Side-chain changes in a minibinder for a putative enoyl-CoA hydratase

The target was putative enoyl-CoA hydratase 1 from Alphaproteobacteria.

Target sequence: MNKIKPEQLNQMIGKDLGLSNWYKIDQSLINNFAKCTGDEQFIHVDDERSRLESPFGGTIAHGFLSLSLLTKLANESNFEIENTKIAINYGFDKIRFIQPVKSGKKIRSKFSLLSISERKKDEILVKYGVTVELENEAKPVLFAEWLLLLVLNQSGA

Starting binder sequence: GMTLRESLEELAQMLEEGRVTLEEAKGQMVERQRAAGEPEMAALTAQLFGFGPLKTPEEMIAFLRRVAAHQ

Modelled complex:
């Protein structure tokens, strides 16, 4: 685990922070996401029709499913920012979906630090550069610029 | 007129014979689906091709014939 002190972040702008574990996106997860979000197009949930009529030859995960996993991937990465009480998902400056994830394939995310700003005492707005990678593929699943508001544990009295 | 099955089978033959390129075949599949009254399927096909599957003529021929067989 690469533990990063908040005071070190400014020196890390433009650098890689770390990588998540590989995570398998199976059909059960895709089906649950389809039901939860109401996106049940055959390319996601109909195995036989996708085998026949999808150019991917099988079902694929929603782009939004891959994106929605970023918090899990970050939490299961080989780095952490110390002294963080809570990380609040603040939004994105950019998202680009590049290629789909076929059911049963693994993804991971590479995180880099694009910028930081101090919102106020003990609150840092970070922007991660995110590349979601697909196992055995050079082409990524997506790129994103992800904004997180880090609320740090209070400084000593 | 030609059915969608027949139209896609013709396109597969044209690609196999080198009368169209791989990228031309992808575009023509979308147009042939649209012309056959399948505009929602045509739009989906175009979207999925935008992600770059089917990188060889052999893969595209197999896909065309598979889709045609289930029309």
């Amino acid at each position: 685990m690469n533990k990063i002190k908040p005071e070190q972040l400014n020196q890390m702008i433009g650098k890689d922070l770390g990588l998540s574990n590989w995570y398998k996106i199976d059909q059960s997860l895709i089906n649950n996401f389809a039901k939860c979000t109401g996106d049940e197009q055959f390319i996601h949930v109909d195995d036989e029709r996708s085998r026949l009529e999808s150019p991917f030859g099988g079902t694929i995960a929603h782009g939004f499913l891959s994106l929605s996993l970023l918090t899990k991937l970050a939490n299961e990465s080989n780095f952490e920012i110390e002294n963080t009480k809570i990380a609040i998902n603040y939004g994105f400056d950019k998202i680009r979906f590049i290629q789909p994830v076929k059911s049963g394939k693994k993804i991971r995310s590479k995180f880099s630090l694009l910028s930081i700003s101090e919102r106020k005492k003990d609150e840092i707005l970070v922007k991660y550069g995110v590349t979601v990678e697909l196992e055995n593929e050079a082409k990524p699943v997506l790129f994103a610029e992800w904004l997180l508001l880090l609320v740090l544990n209070q400084s000593g009295a | 007129g030609m059915t969608l099955r027949e139209s896609l089978e013709e396109l597969a033959q044209m690609l196999e014979e080198g009368r169209v390129t791989l990228e031309e075949a992808k575009g023509q599949m979308v147009e042939r689906q649209r012309a056959a009254g399948e505009p929602e399927m045509a739009a989906l096909t175009a979207q999925l091709f935008g992600f770059g599957p089917l990188k060889t003529p052999e893969e595209m021929i197999a896909f065309l014939r598979r889709v045609a067989a289930h029309q």

Every structure described here, and every gain, loss or tie, is a computational estimate rather than a measurement.

The first trial put valine in place of the binder's Leu48, in helix 3, and it came out far behind the starting design, our initial reference, in the prediction. Leucine had nestled against the target's Ile43, Pro55 and Phe56, whereas the variant could not be placed on the target with confidence. Valine is shorter and branches next to the backbone, so it may have been unable to fill this hydrophobic patch.

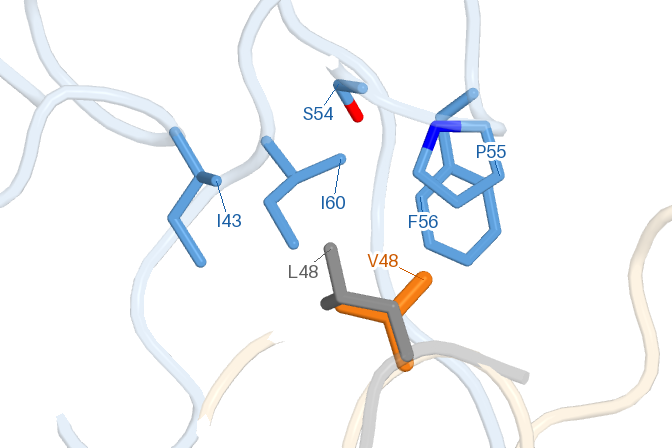
Valine in place of Leu48 near the target's Ile43, Pro55 and Phe56, with the old side chain gray, the new one orange and target residues blue. Throughout, dashed lines are the polar contacts of just the one model drawn; the text follows the consensus of the predictions, so the two can differ.

The second trial, with tyrosine in place of the same Leu48, was predicted to destabilize the complex severely. Again no reliable arrangement emerged. Tyrosine brings a rigid ring and a polar hydroxyl to the surface that leucine had covered. With both a smaller and a larger residue faring badly, the patch seemed particular about shape.

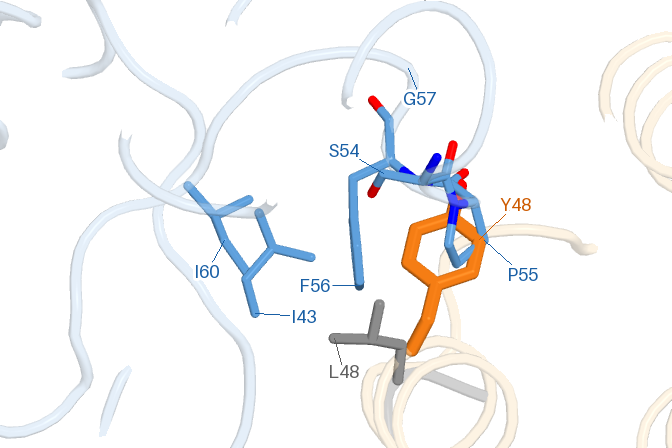
Tyrosine in place of Leu48, laid onto the earlier pose, with the target's Ile43, Pro55 and Phe56.

In helix 4, methionine in place of the binder's Phe63 came out far behind in the prediction. The phenyl ring had lain across the target's Glu53, Ser54 and Pro55, while methionine reached only Pro55. Both side chains are hydrophobic, but a thin, flexible chain probably could not cover this stretch as a flat ring did.

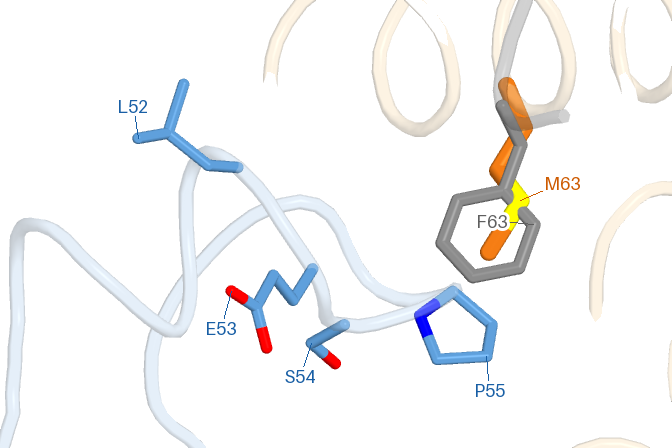
Methionine in place of Phe63, beside the target's Leu52, Glu53, Ser54 and Pro55.

Leucine in place of Met41, in the binder's helix 3, left the predicted stability about the same. Either side chain rested against the target's Phe42, suggesting that both supplied enough nonpolar surface for that ring. Elsewhere the binder's Val67 picked up a contact with the target's Glu53, to no evident benefit. The reference kept its methionine.

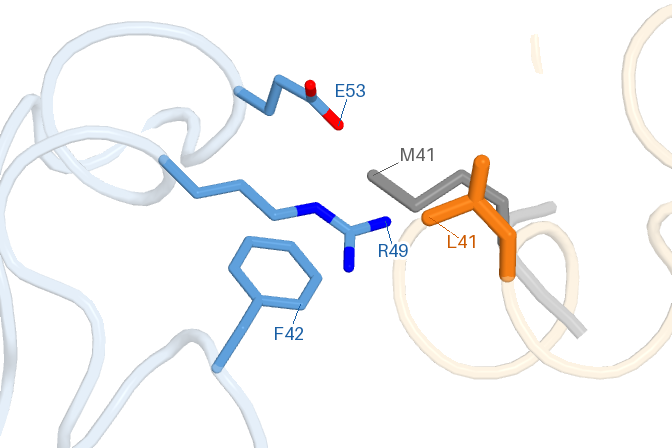
Leucine in place of Met41, with the target's Phe42, Arg49 and Glu53.

The fifth trial placed glutamate at the binder's Phe63, and the prediction put it far behind. The model could no longer settle on how the proteins met. The change removed the ring from the target's Glu53, Ser54 and Pro55 and introduced a negative charge near that glutamate, so lost packing and repulsion may both have contributed.

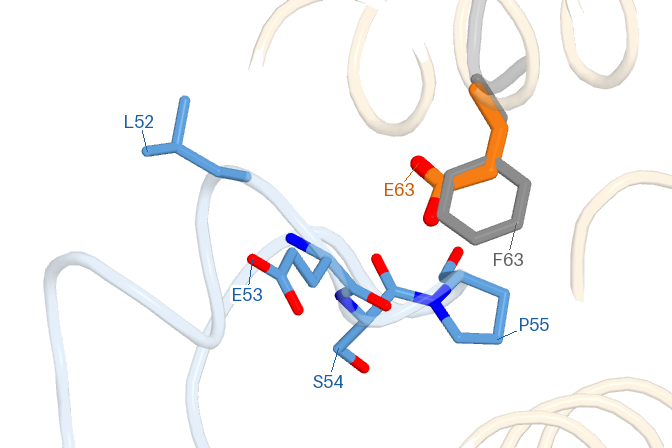
Glutamate in place of Phe63, laid onto the earlier pose, with the target's Glu53, Ser54 and Pro55.

Isoleucine in place of Leu44, in the binder's helix 3, came out roughly level in the prediction. Leucine had touched the target's Phe42 and Ile43, and isoleucine retained only Phe42. Meanwhile the binder's Arg66 gained a hydrogen bond to the backbone of the target's Ser54. The two effects may have offset each other, or both may have been minor. The change was not kept.

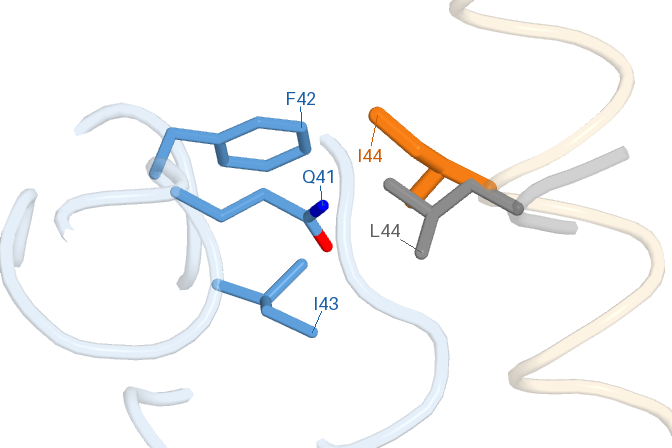
Isoleucine in place of Leu44, next to the target's Gln41, Phe42 and Ile43.

The seventh trial combined lysine in place of Pro53, aspartate in place of Arg66 and arginine in place of Val67, and was predicted to destabilize the complex greatly. The binder's Pro53, in a loop, had sat against the target's Pro55 and Phe56. In helix 4, Arg66 had leaned on the target's Leu52 and hydrogen-bonded to the backbone of Arg51 and Leu52, while Val67 only grazed Leu52 and Glu53. The variant had no dependable placement. Aspartate cannot donate arginine's hydrogen bonds, but the loss could not be assigned to any one change.

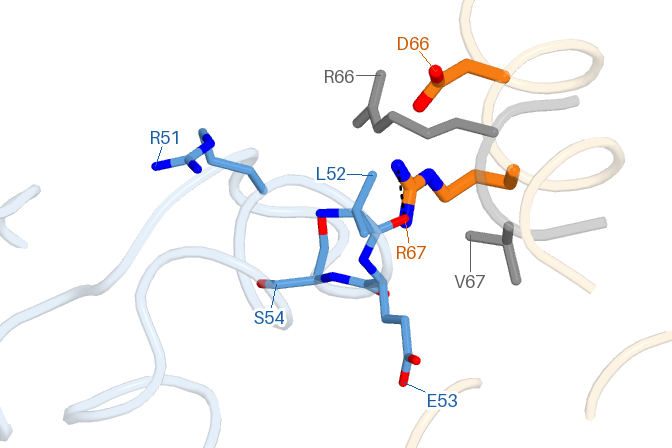
Arginine in place of Val67 and aspartate in place of Arg66, with the target's Arg51, Leu52, Glu53 and Ser54.

Next came glutamine in place of Leu44, isoleucine in place of Pro53 and glutamate in place of His70, a set that fell far behind in the prediction. The binder's Leu44 had met the target's Phe42 and Ile43, its Pro53 had met Pro55 and Phe56, and its His70, in helix 4, had rested on Leu52. How the variant would sit was left uncertain. Polar groups facing nonpolar surfaces could explain this, as could a loop deprived of proline's stiffness.

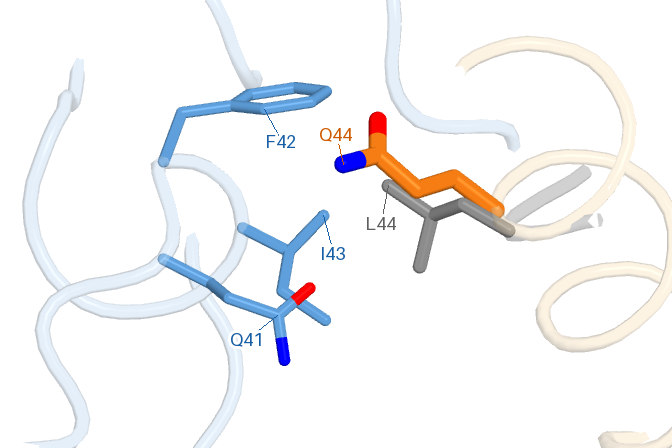
Glutamine in place of Leu44, laid onto the earlier pose, with the target's Gln41, Phe42 and Ile43.

With tryptophan in place of Leu44, leucine in place of Phe49 and asparagine in place of Pro53, the ninth trial was predicted to destabilize the complex sharply. The binder's Phe49, in helix 3, and Pro53 had both pressed against the target's Pro55, and Leu44 had adjoined Phe42 and Ile43. No trustworthy complex emerged. Tryptophan may have been too bulky, or the cover over Pro55 too thin. Every variant lacking the binder's Pro53 had fared badly, though always with other changes present.

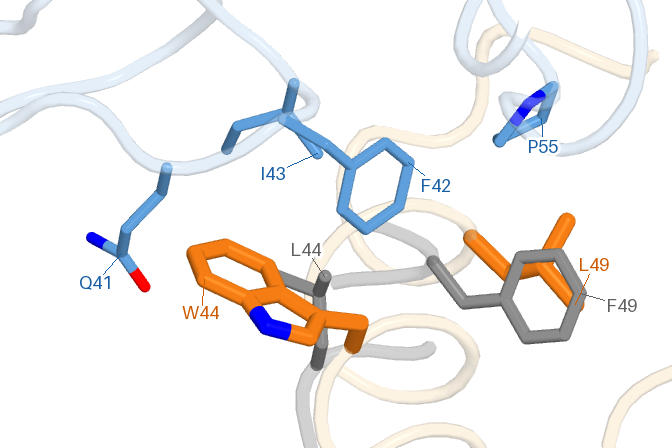
Tryptophan in place of Leu44 and leucine in place of Phe49, with the target's Gln41, Phe42, Ile43 and Pro55.

Tyrosine in place of Val67, in the binder's helix 4, was predicted to stabilize the complex. Where valine had only brushed the target's Leu52 and Glu53, tyrosine lay firmly against Glu53. The longer aromatic side chain probably bridged a gap that valine left open. The gain came even though the binder's Arg66 gave up its hydrogen bond to the backbone of the target's Leu52, keeping the one to Arg51. This design became the reference.

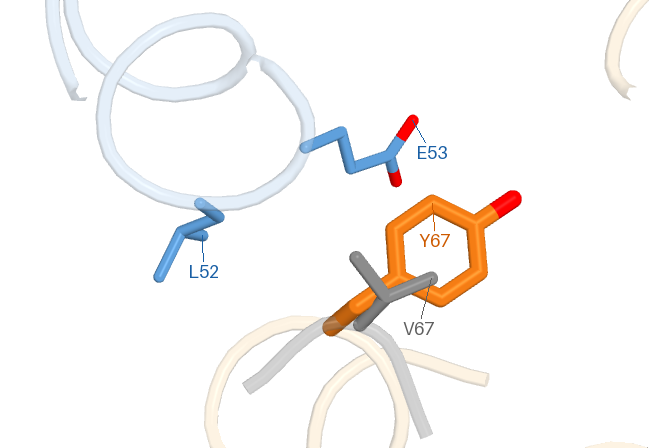
Tyrosine in place of Val67, beside the target's Leu52 and Glu53.

The eleventh trial put arginine in place of Glu9, in the binder's helix 1, and the predicted stability was essentially unchanged. Neither residue made lasting contact with the target, which is presumably why even a reversed charge mattered so little. Glutamate stayed.

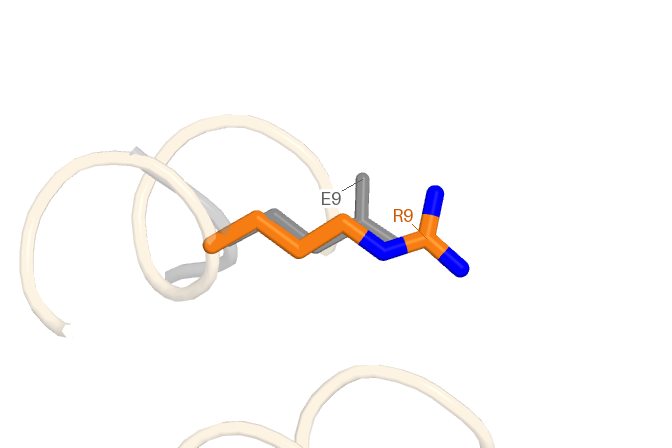
Arginine in place of Glu9, with no target residue close enough to be drawn.

Isoleucine in place of Leu44, tryptophan in place of Arg66 and arginine in place of Tyr67 together came out far behind in the prediction. In the reference, the binder's Leu44 touched the target's Gln41, Phe42 and Ile43, Arg66 engaged Leu52 and the backbone of Arg51, and Tyr67 covered Glu53. The variant could not be positioned reliably. Since isoleucine alone had been tolerated earlier, suspicion fell on the two helix 4 changes. Offering a positive charge near the target's Glu53 did not rescue the combination.

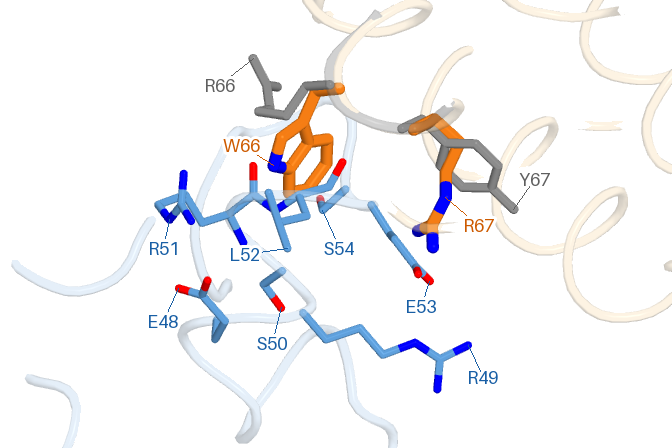
Tryptophan in place of Arg66 and arginine in place of Tyr67, laid onto the earlier pose, with the target's Arg51, Leu52, Glu53 and Ser54.

For valine in place of Ile61, in the binder's helix 4, the prediction was about a tie. This position had no persistent contact with the target before or after, and trimming one carbon apparently cost little. The reference stood.

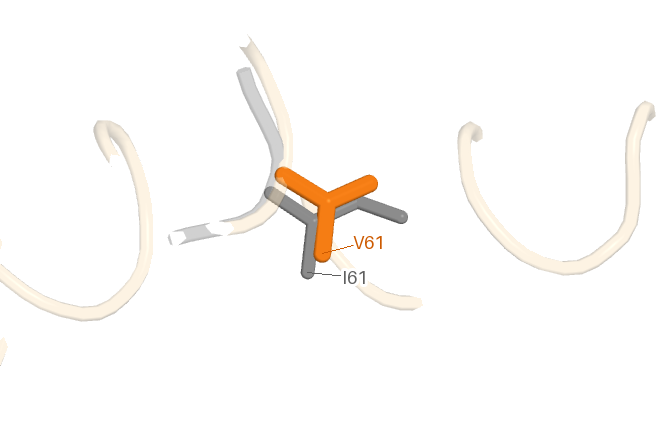
Valine in place of Ile61, with no target residue near enough to be shown.

The fourteenth trial used phenylalanine in place of Leu48, tyrosine in place of Phe63 and phenylalanine in place of Tyr67, and was predicted to destabilize the complex substantially. Yet each new ring kept its predecessor's partners on the target: Ile43, Pro55 and Phe56 for position 48, Glu53 through Pro55 for position 63, and Glu53 for position 67. The binder's Tyr63 even added a hydrogen bond to the backbone of Glu53, and Arg66 regained its bond to that of Leu52.

However, the binder's Leu44 lost touch with the target's Gln41, and Phe49 with Pro55. A bulkier residue at 48 may have displaced its neighbors, consistent with the earlier tyrosine result, but this trial did not isolate it. Extra hydrogen bonds were no guarantee of a better prediction.

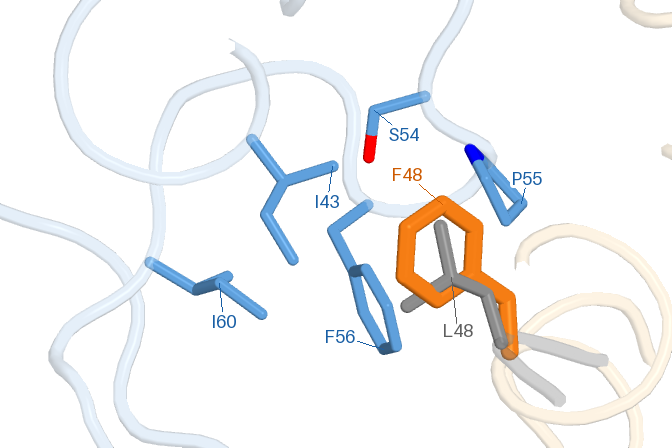
Phenylalanine in place of Leu48, with the target's Ile43, Pro55 and Phe56.

Tyrosine in place of Met41, valine in place of Leu54 and lysine in place of Arg66 left the design far behind in the prediction, with no convincing placement on the target. The binder's Met41 had contacted the target's Phe42, the loop residue Leu54 had contacted Pro55, and Arg66 had held Leu52 and the backbone of Arg51. Lysine preserves the charge but lacks arginine's flat, branched tip, valine has less reach than leucine, and tyrosine is bulkier than methionine. Any of these might have mattered.

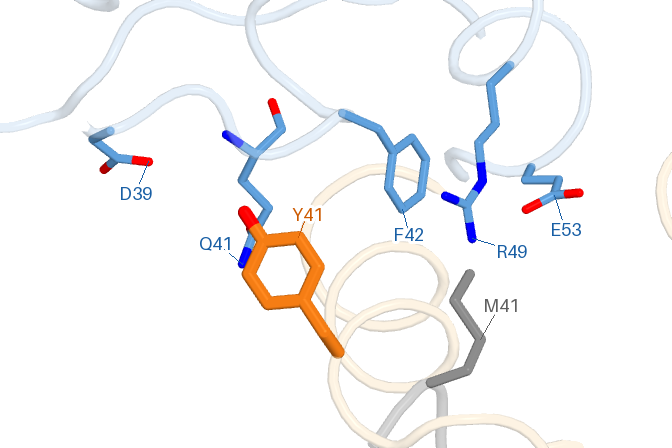
Tyrosine in place of Met41, laid onto the earlier pose, with the target's Gln41, Phe42, Arg49 and Glu53.

The sixteenth trial brought lysine in place of Leu54, methionine in place of Tyr67 and asparagine in place of Gln71, and a large destabilization was predicted. The binder's Leu54 had lain against the target's Pro55 and Tyr67 against Glu53, which the terminal Gln71 hardly reached. The variant's position was again uncertain. A charge beside Pro55 and the missing ring at 67 were the likelier culprits, though neither was tested alone.

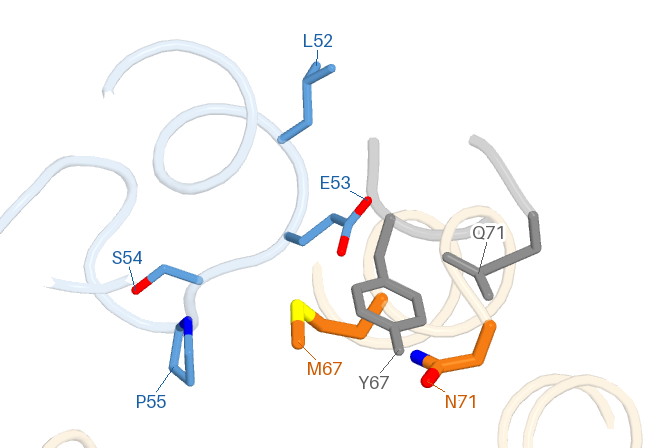
Methionine in place of Tyr67 and asparagine in place of Gln71, with the target's Leu52, Glu53, Ser54 and Pro55.

Leucine in place of Gln33, histidine in place of Pro39 and aspartate in place of Gly52 together came out ahead in the prediction. These binder positions lie in helix 2, helix 3 and a loop, respectively, and none had a sustained contact with the target before or after. The only contact change was that the binder's Leu44 let go of the target's Gln41, so the contacts did not explain the gain. An effect on the binder's own fold was possible. All three changes were carried into the new reference.

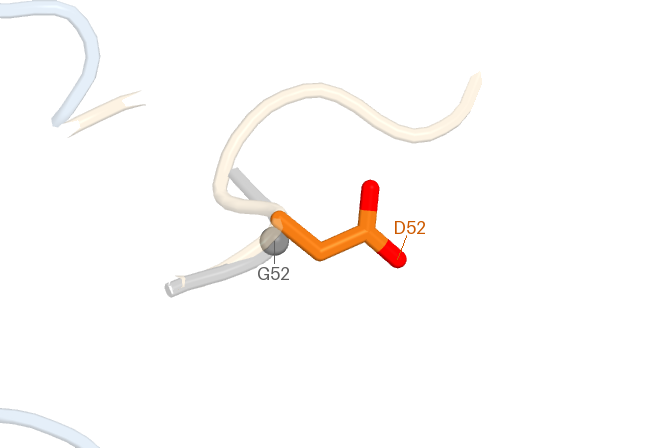
Aspartate in place of Gly52, with no target residue within drawing distance.

Tyrosine in place of Phe49, in the binder's helix 3, was predicted to destabilize the complex. Both rings rested on the target's Pro55, so the contacts offered no explanation. The added hydroxyl formed no hydrogen bond with the target and may have been awkward to accommodate in nonpolar surroundings. Phenylalanine was retained.

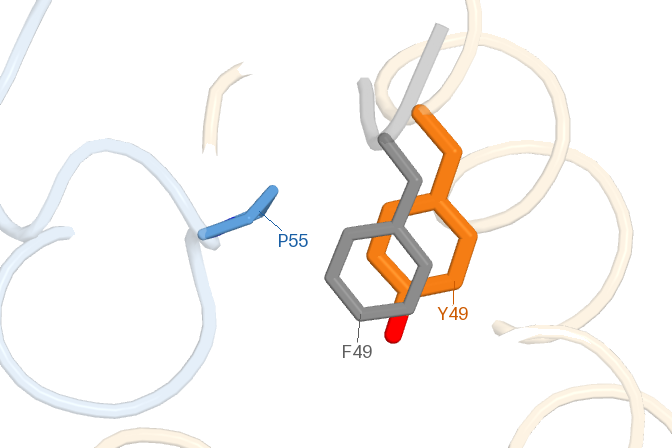
Tyrosine in place of Phe49, against the target's Pro55.

The best design overall therefore carried Leu33, His39, Asp52 and Tyr67. It came out far ahead of the starting design in the prediction, and its interface was modelled with confidence.

Final binder sequence: GMTLRESLEELAQMLEEGRVTLEEAKGQMVERLRAAGEHEMAALTAQLFGFDPLKTPEEMIAFLRRYAAHQ

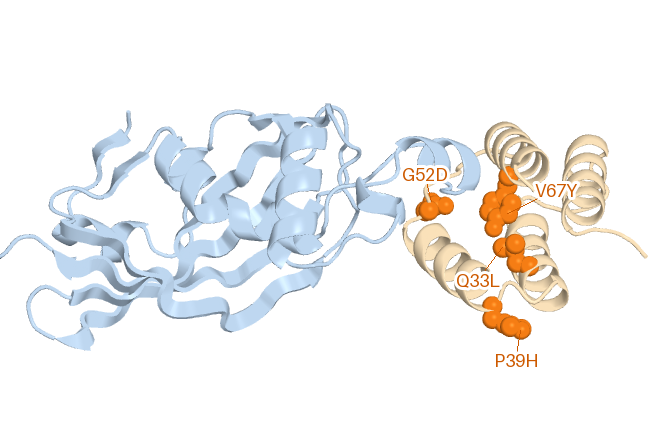
The whole final complex, with the target pale blue, the binder pale orange and the side chains that differ from the start as orange spheres.

What the predictions favored on this target was a closely fitted, mostly nonpolar cover over its Pro55 and Phe56, supplied by the binder's Leu48, Phe49, Pro53, Leu54 and Phe63. Single changes supported leucine at 48 and phenylalanine at 49 and 63, while the case for Pro53 and Leu54 rested on combined changes. Beside the target's Phe42, medium-sized hydrophobic residues served: methionine or leucine at 41, and leucine or isoleucine at 44. The binder's Phe51, never varied, contacted the target's Phe56, Ile98, Gln99 and Pro100 and made a backbone hydrogen bond with Lys139.

Along the target's Arg51 to Glu53, the preferred design had tyrosine at 67 against Glu53, arginine at 66 bonding to the backbone of Arg51, and histidine at 70 on Leu52, although the last two were never changed alone. The predictions argued against shrinking or enlarging Leu48, removing the ring at 63, adding a hydroxyl at 49, and combinations that replaced Arg66 or put polar or charged residues around the target's Pro55.